# Reshaping a minibinder for a viral ubiquitin-like protein

The surface this binder covers is made mostly of loops: a glycine-leucine-tyrosine-lysine turn near the target's N-terminus, a stretch bearing a tryptophan, and a segment rich in glycine and arginine. The target is a ubiquitin-like domain-containing protein from unclassified viruses, possibly just one domain of it.

Target: MQLFTRGLYKCTLDVTSDTTVIELFDMIMTKMSWVCREDVYIIHNGRVLDITSDMTISEAKIKQLATLDICGRLRGNCPKCNDVSNSITKNND

Starting binder: SPEASERNFRMTLEYPRNRFRDMPEIQRLLNALERRPVPSAELKYNMIQMMMERVMKMSPRELERRARDPERFLDEIQREVEAEMRQ

The two are predicted to dock like this:
Amino acid sequence: MQLFTRGLYKCTLDVTSDTTVIELFDMIMTKMSWVCREDVYIIHNGRVLDITSDMTISEAKIKQLATLDICGRLRGNCPKCNDVSNSITKNND
Amino acid sequence: SPEASERNFRMTLEYPRNRFRDMPEIQRLLNALERRPVPSAELKYNMIQMMMERVMKMSPRELERRARDPERFLDEIQREVEAEMRQ
């Protein structure tokens, strides 16, 4: 089945209904070397896909020709970014 | 649609603008691309993706060289993206 992406990266993905959401996420991340994996979330039908489980595309109700929105968190709004790593990026105007 | 392509370009611009805010060479390239007159928003969206992929493979010296002449680098990117879009 075919899926499409938009947002941070535009591509077409060939997957099966047994493909897990984690595998789908990994396929997308290999295409975006300039994007940190921890910053990425995927939206489908107004909901963030859960990549912490082994849910399949079928179980997530992702259909043929669906479009996925690939989004990136901006640093500074994440609780994990409020520690040492946040001090590295504060040299802005 | 042109509106969708513009929105996607803005998302794809905002992320590296934030992540690499401490890297002035990358900011100079992003600013040059943002201001560049091109025939369509889809072309700009494809260009920023290709530009960022190439930037990540560059040495610091190569990045500095490209950032000194951003328009030459973007001319190369545009020609390649336009060729791919014609396929």

The 87-residue binder meets this surface mainly through helices 1 and 3. Each trial makes one replacement in the best design so far and is compared with that design. All structures and effects come from computation, not experiment.

## Trial 1: D22L

D22L is predicted to destabilize the complex greatly. The binder's Asp22 sits in a loop with no lasting target contact, yet leucine leaves no reliable binding pose. Contacts don't explain this; perhaps aspartate helps shape the loop.

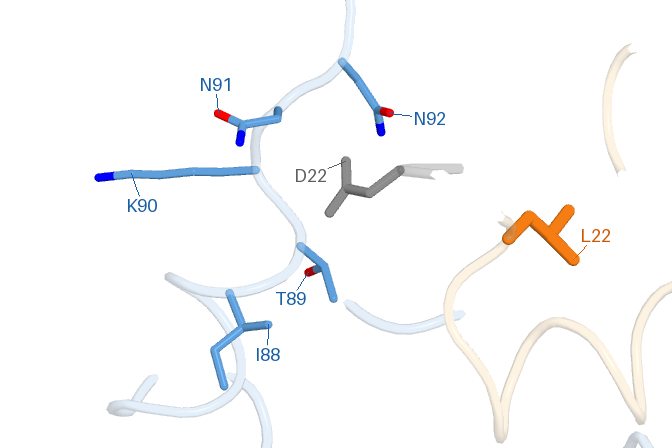
D22L near target Ile88 to Asn92, with the old side chain gray, the new one orange and target residues blue. Dashes in these pictures mark polar contacts in a single prediction; a bond that most other predictions lack is treated as absent in the text.

## Trial 2: Q49N

Q49N ranks worse. In binder helix 3, Gln49 rests against target Tyr9 and hydrogen-bonds to the backbone of Lys10. Asparagine, one carbon shorter, keeps the packing but loses the bond, possibly for lack of reach. Helix 1 also loses contacts with target Gly7.

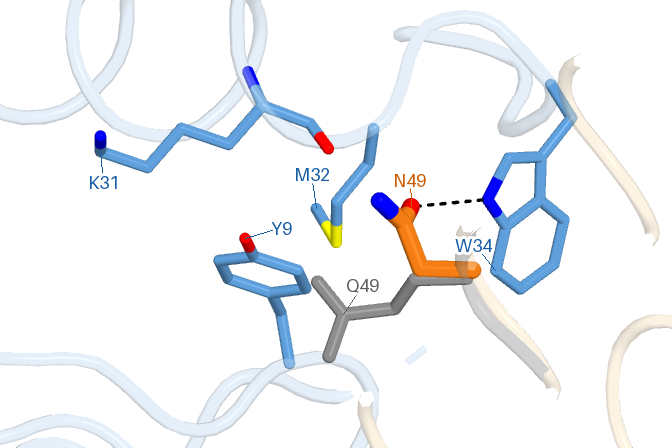
Q49N with target Tyr9, Lys31, Met32 and Trp34.

## Trial 3: M56R

M56R is computed to be strongly unfavorable. Met56, in binder helix 3, lies against target Ser33 and Trp34. Arginine keeps only Trp34, and the binder shifts, loosening helix 1 from target Gly7. A charged group may sit poorly here.

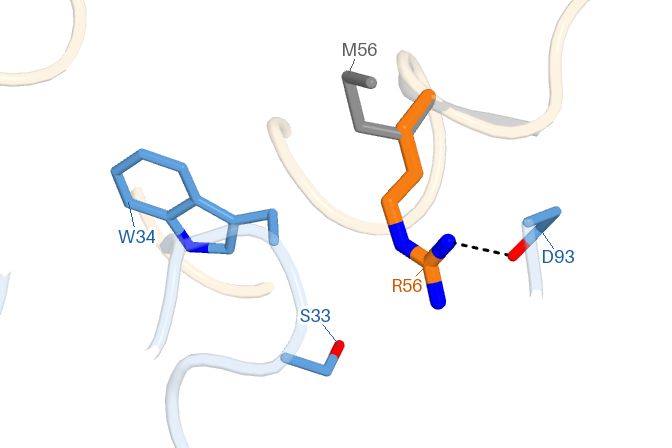
M56R beside target Ser33 and Trp34.

## Trial 4: Y15N

Y15N ranks far worse. From binder helix 1, Tyr15 nestles among target Leu8, Trp34, Val35, Asp39 and Gly72, hydrogen-bonding to Asp39 and the Cys36 backbone. Asparagine yields no dependable pose, probably because it can neither fill that space nor reach those partners.

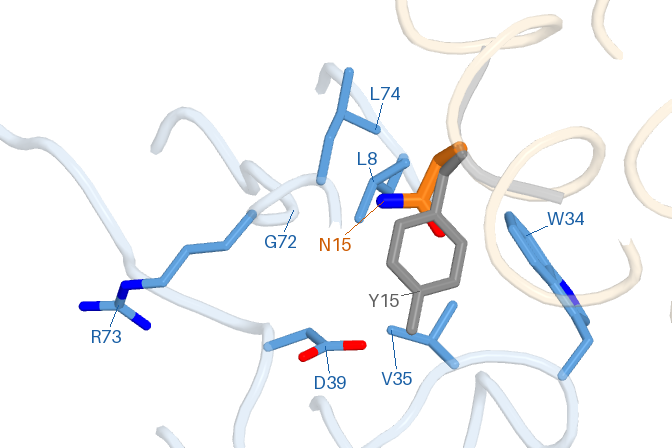
Y15N among target Leu8, Trp34, Val35, Asp39 and Gly72.

## Trial 5: R19H

R19H is predicted to be highly deleterious. Arg19, in binder helix 1, lies along target Trp34 and Cys36 and hydrogen-bonds to the Trp34 backbone. Histidine trades all this for a bond to target Asp39. Bonds around the target's Gly7 loop rearrange, and the salt bridge from binder Glu42 to target Lys10 disappears.

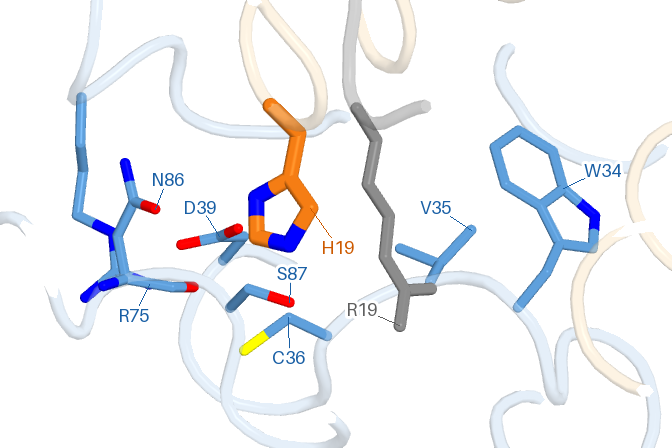
R19H with target Trp34, Val35, Cys36 and Asp39.

## Trial 6: R21L

With R21L, the design ranks much worse. The binder's Arg21, in the loop after helix 1, only grazes target Arg75, but leucine leaves the pose uncertain. So light a contact hardly explains the result.

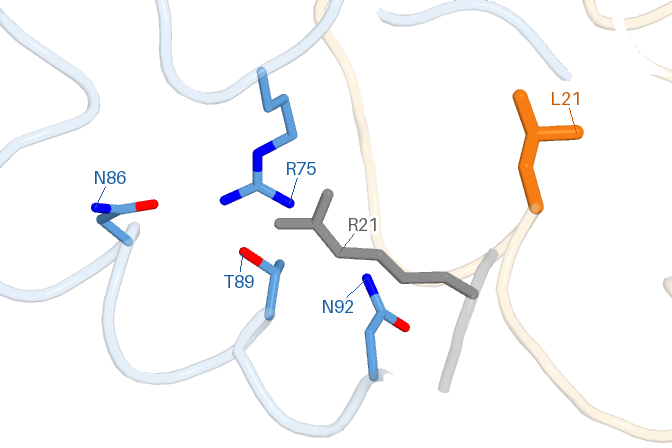
R21L near target Arg75, Asn86, Thr89 and Asn92.

## Trial 7: M52I

M52I is predicted to destabilize the complex severely. Both methionine and isoleucine touch target Trp34 from binder helix 3, but the pose moves, and binder Glu42 and Gln49 let go of target Lys10. Isoleucine branches near the backbone and may fit the ring less well than flexible methionine.

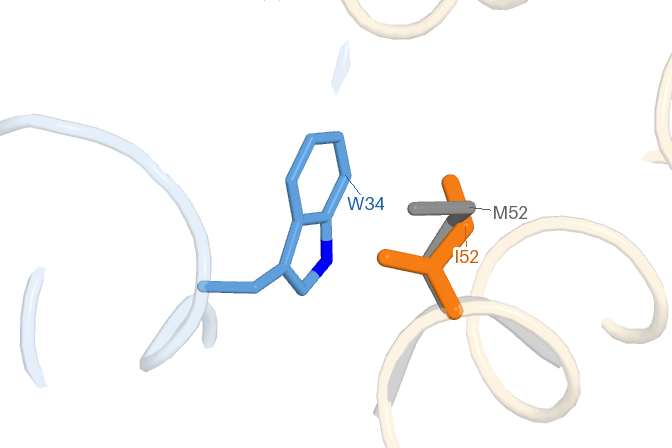
M52I against target Trp34.

## Trial 8: E53P

E53P is predicted to be beneficial and is carried forward. In binder helix 3, proline leans on target Trp34 as glutamate did, while binder Met56 loses touch with target Ser33. Proline often disrupts helices, but its compact, nonpolar ring may suit tryptophan better than a charged side chain does.

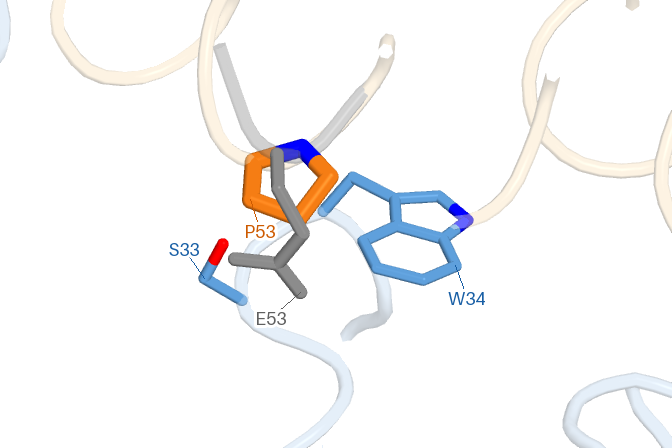
E53P beside target Ser33 and Trp34.

## Trial 9: L63I

L63I is predicted to be neutral and is not kept. In binder helix 4, leucine and its isomer both rest on target Ile88, so the contact is essentially unchanged.

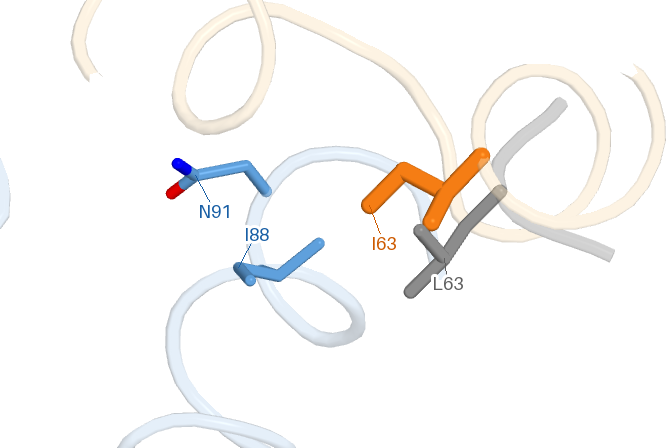
L63I near target Ile88 and Asn91.

## Trial 10: R19F

R19F is computed to be very unfavorable. In the best design so far, binder Arg19 touches target Cys36 and Cys81 and hydrogen-bonds to the backbones of Trp34 and Cys81. Phenylalanine's ring cannot donate such bonds, which may be why no trustworthy pose emerges.

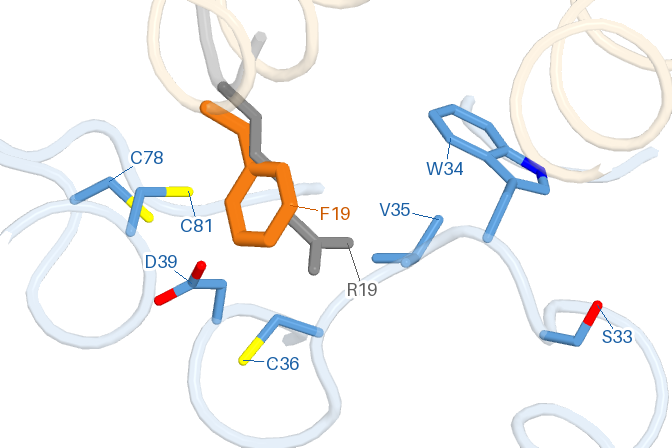
R19F with target Trp34, Cys36 and Cys81.

## Trial 11: P24L

P24L ranks far worse. Pro24, in binder helix 2, has no persistent target contact, yet with leucine the binder cannot be placed reliably. The interface offers no explanation, though proline may set the local backbone shape.

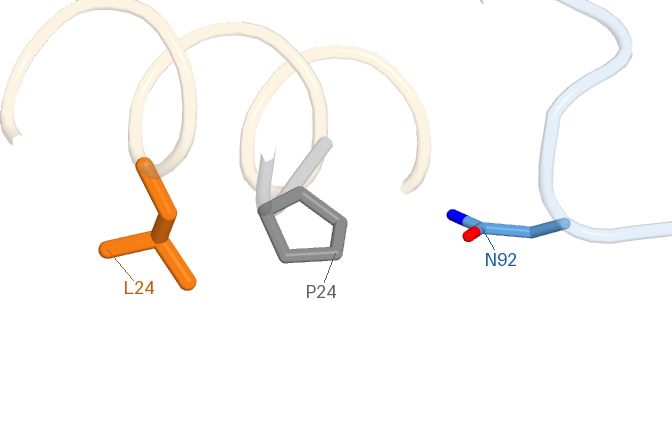
P24L near target Asn92.

## Trial 12: R19L

R19L is predicted to be strongly deleterious. Leucine keeps none of binder Arg19's contacts with target Trp34, Cys36 and Cys81, and the pose shifts. Taken with histidine and phenylalanine, this suggests the position needs arginine's combination of length and hydrogen-bond donors.

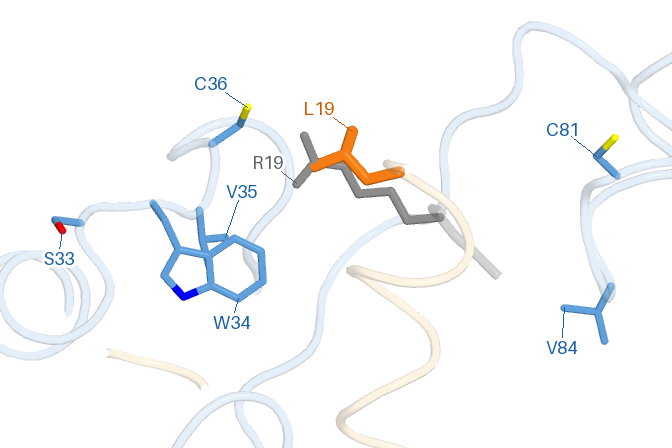
R19L with target Trp34, Cys36 and Cys81.

## Trial 13: E64T

E64T leaves the ranking about the same and is set aside. Neither glutamate nor threonine at this spot in binder helix 4 engages the target consistently.

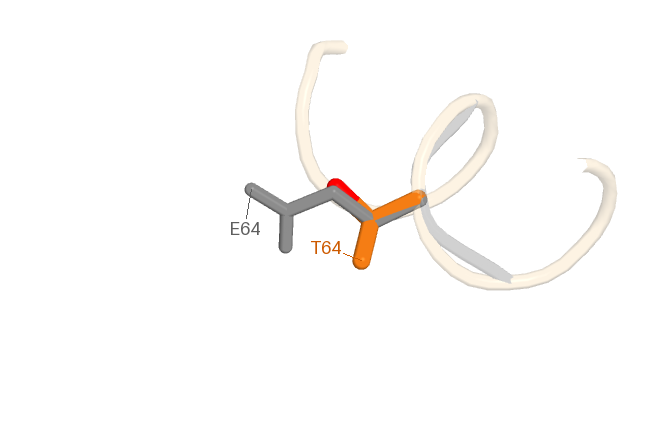
E64T, with no target residue close enough to draw.

## Trial 14: L63K

L63K is computed to make little difference and is not retained. Lysine gives up binder Leu63's contact with target Ile88, which therefore seems dispensable. Binder Asn8 and Tyr45 also lose hydrogen bonds to the target backbone at no evident cost.

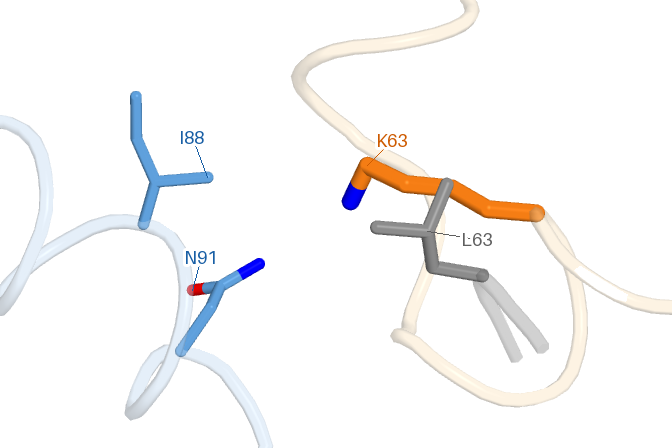
L63K near target Ile88 and Asn91.

## Trial 15: T12N

T12N is predicted to destabilize the complex. Thr12, in binder helix 1, hydrogen-bonds to the backbone of target Gly7 and Leu8. Asparagine keeps these bonds and adds packing against Leu8. Binder Asn8 and Tyr45 lose the same bonds as in the neutral L63K, so contacts leave the decline unexplained.

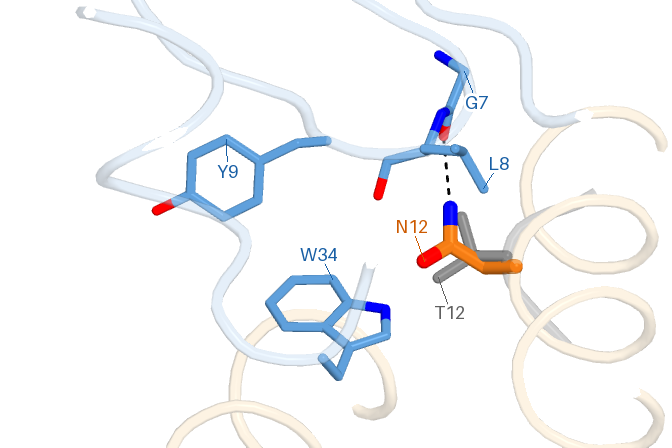
T12N with target Gly7, Leu8, Tyr9 and Trp34.

## Trial 16: M23R

M23R is predicted to be neutral and is not adopted. The binder's loop residue Met23 touches target Ile88 and Thr89, whereas arginine finds no stable partner. Again, packing on this part of the target appears optional.

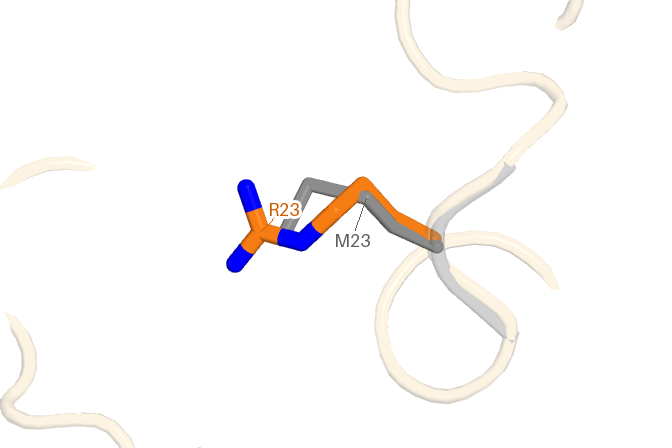
M23R, with no target residue within drawing range.

## Trial 17: P16A

P16A ranks better and joins E53P in the best design so far. Pro16, in binder helix 1, presses on target Trp34, which alanine only brushes. However, binder Asn8, Met11 and Thr12 gain packing on target Gly7, Cys71 and Trp34, respectively. Alanine restores a backbone hydrogen-bond donor and may let the helix settle more closely.

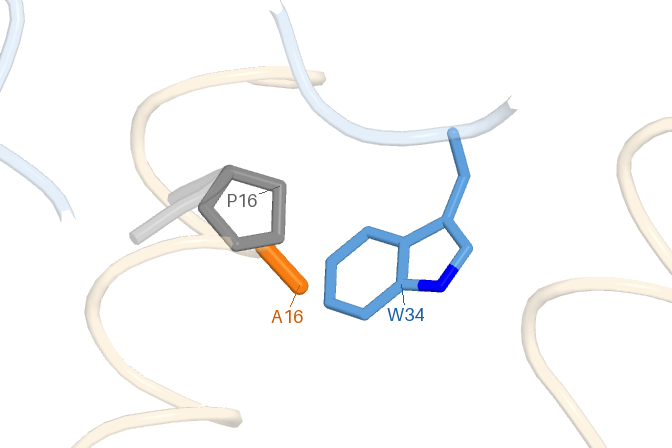
P16A beside target Trp34.

## Trial 18: Y15V

Y15V is computed to be highly unfavorable. Valine still touches target Leu8, Trp34 and Gly72, but loses binder Tyr15's contacts with Val35, Cys36 and Asp39, hydrogen bonds included, and the pose moves. As with asparagine, a small side chain seems unable to span this site.

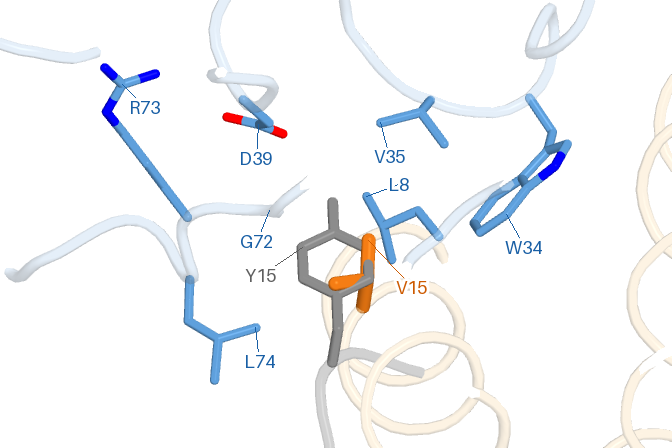
Y15V among target Leu8, Trp34, Val35, Asp39 and Gly72.

## Trial 19: N8D

N8D is predicted to stabilize the complex and is kept. In binder helix 1, Asn8 by now only rests against target Gly7; aspartate adds a hydrogen bond to its backbone. The negative charge may also suit nearby target Arg6, which binder Arg7 now approaches, though no salt bridge appears. Binder Asn46 and Gln49 lose their hold on target Lys10.

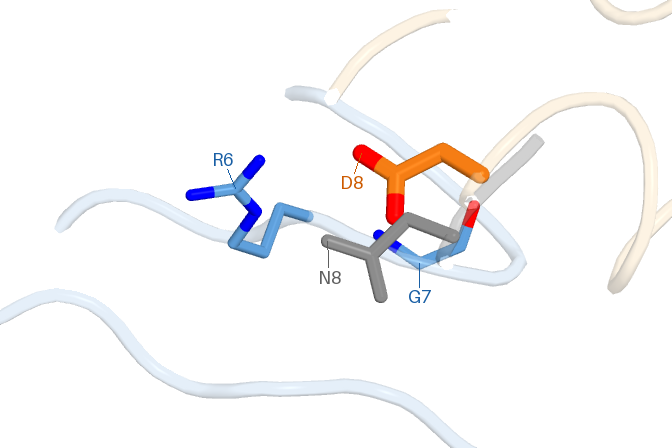
N8D with target Arg6 and Gly7.

## The resulting design

The overall best design combines E53P, P16A and N8D. It ranks far better than the starting binder, and its interface is predicted with confidence.

Final binder: SPEASERDFRMTLEYARNRFRDMPEIQRLLNALERRPVPSAELKYNMIQMMMPRVMKMSPRELERRARDPERFLDEIQREVEAEMRQ

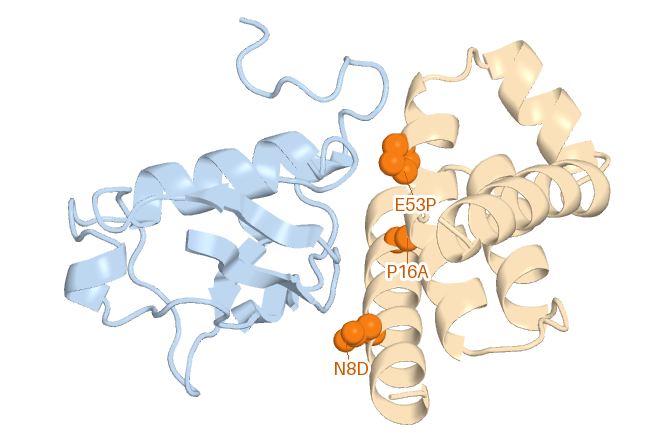
The whole final complex, with the target pale blue, the binder pale orange and the side chains that differ from the start as orange spheres.

## What this target wants

The predictions favor a binder that surrounds target Trp34 while hydrogen-bonding to the backbone of the target's loops. In the binder, position 15 calls for tyrosine, with a ring to fill the site and a hydroxyl to reach its polar partners. Position 19 calls for arginine, a long hydrogen-bond donor. Around the target's tryptophan, the preferred binder residues are flexible methionines at 52 and 56, proline at 53 and helix-friendly alanine at 16.

Facing the target's Gly7 to Lys10 loop, the models favor binder Asp8, Thr12 and Gln49 over asparagine in each place. Binder positions 23, 63 and 64 tolerate the changes tried.

The predictions argue against shrinking binder Tyr15, replacing Arg19, branching at 52 or placing a positive charge at 56. They also disfavor leucine in place of binder Arg21, Asp22 or Pro24, a reminder that residues with little target contact can still matter.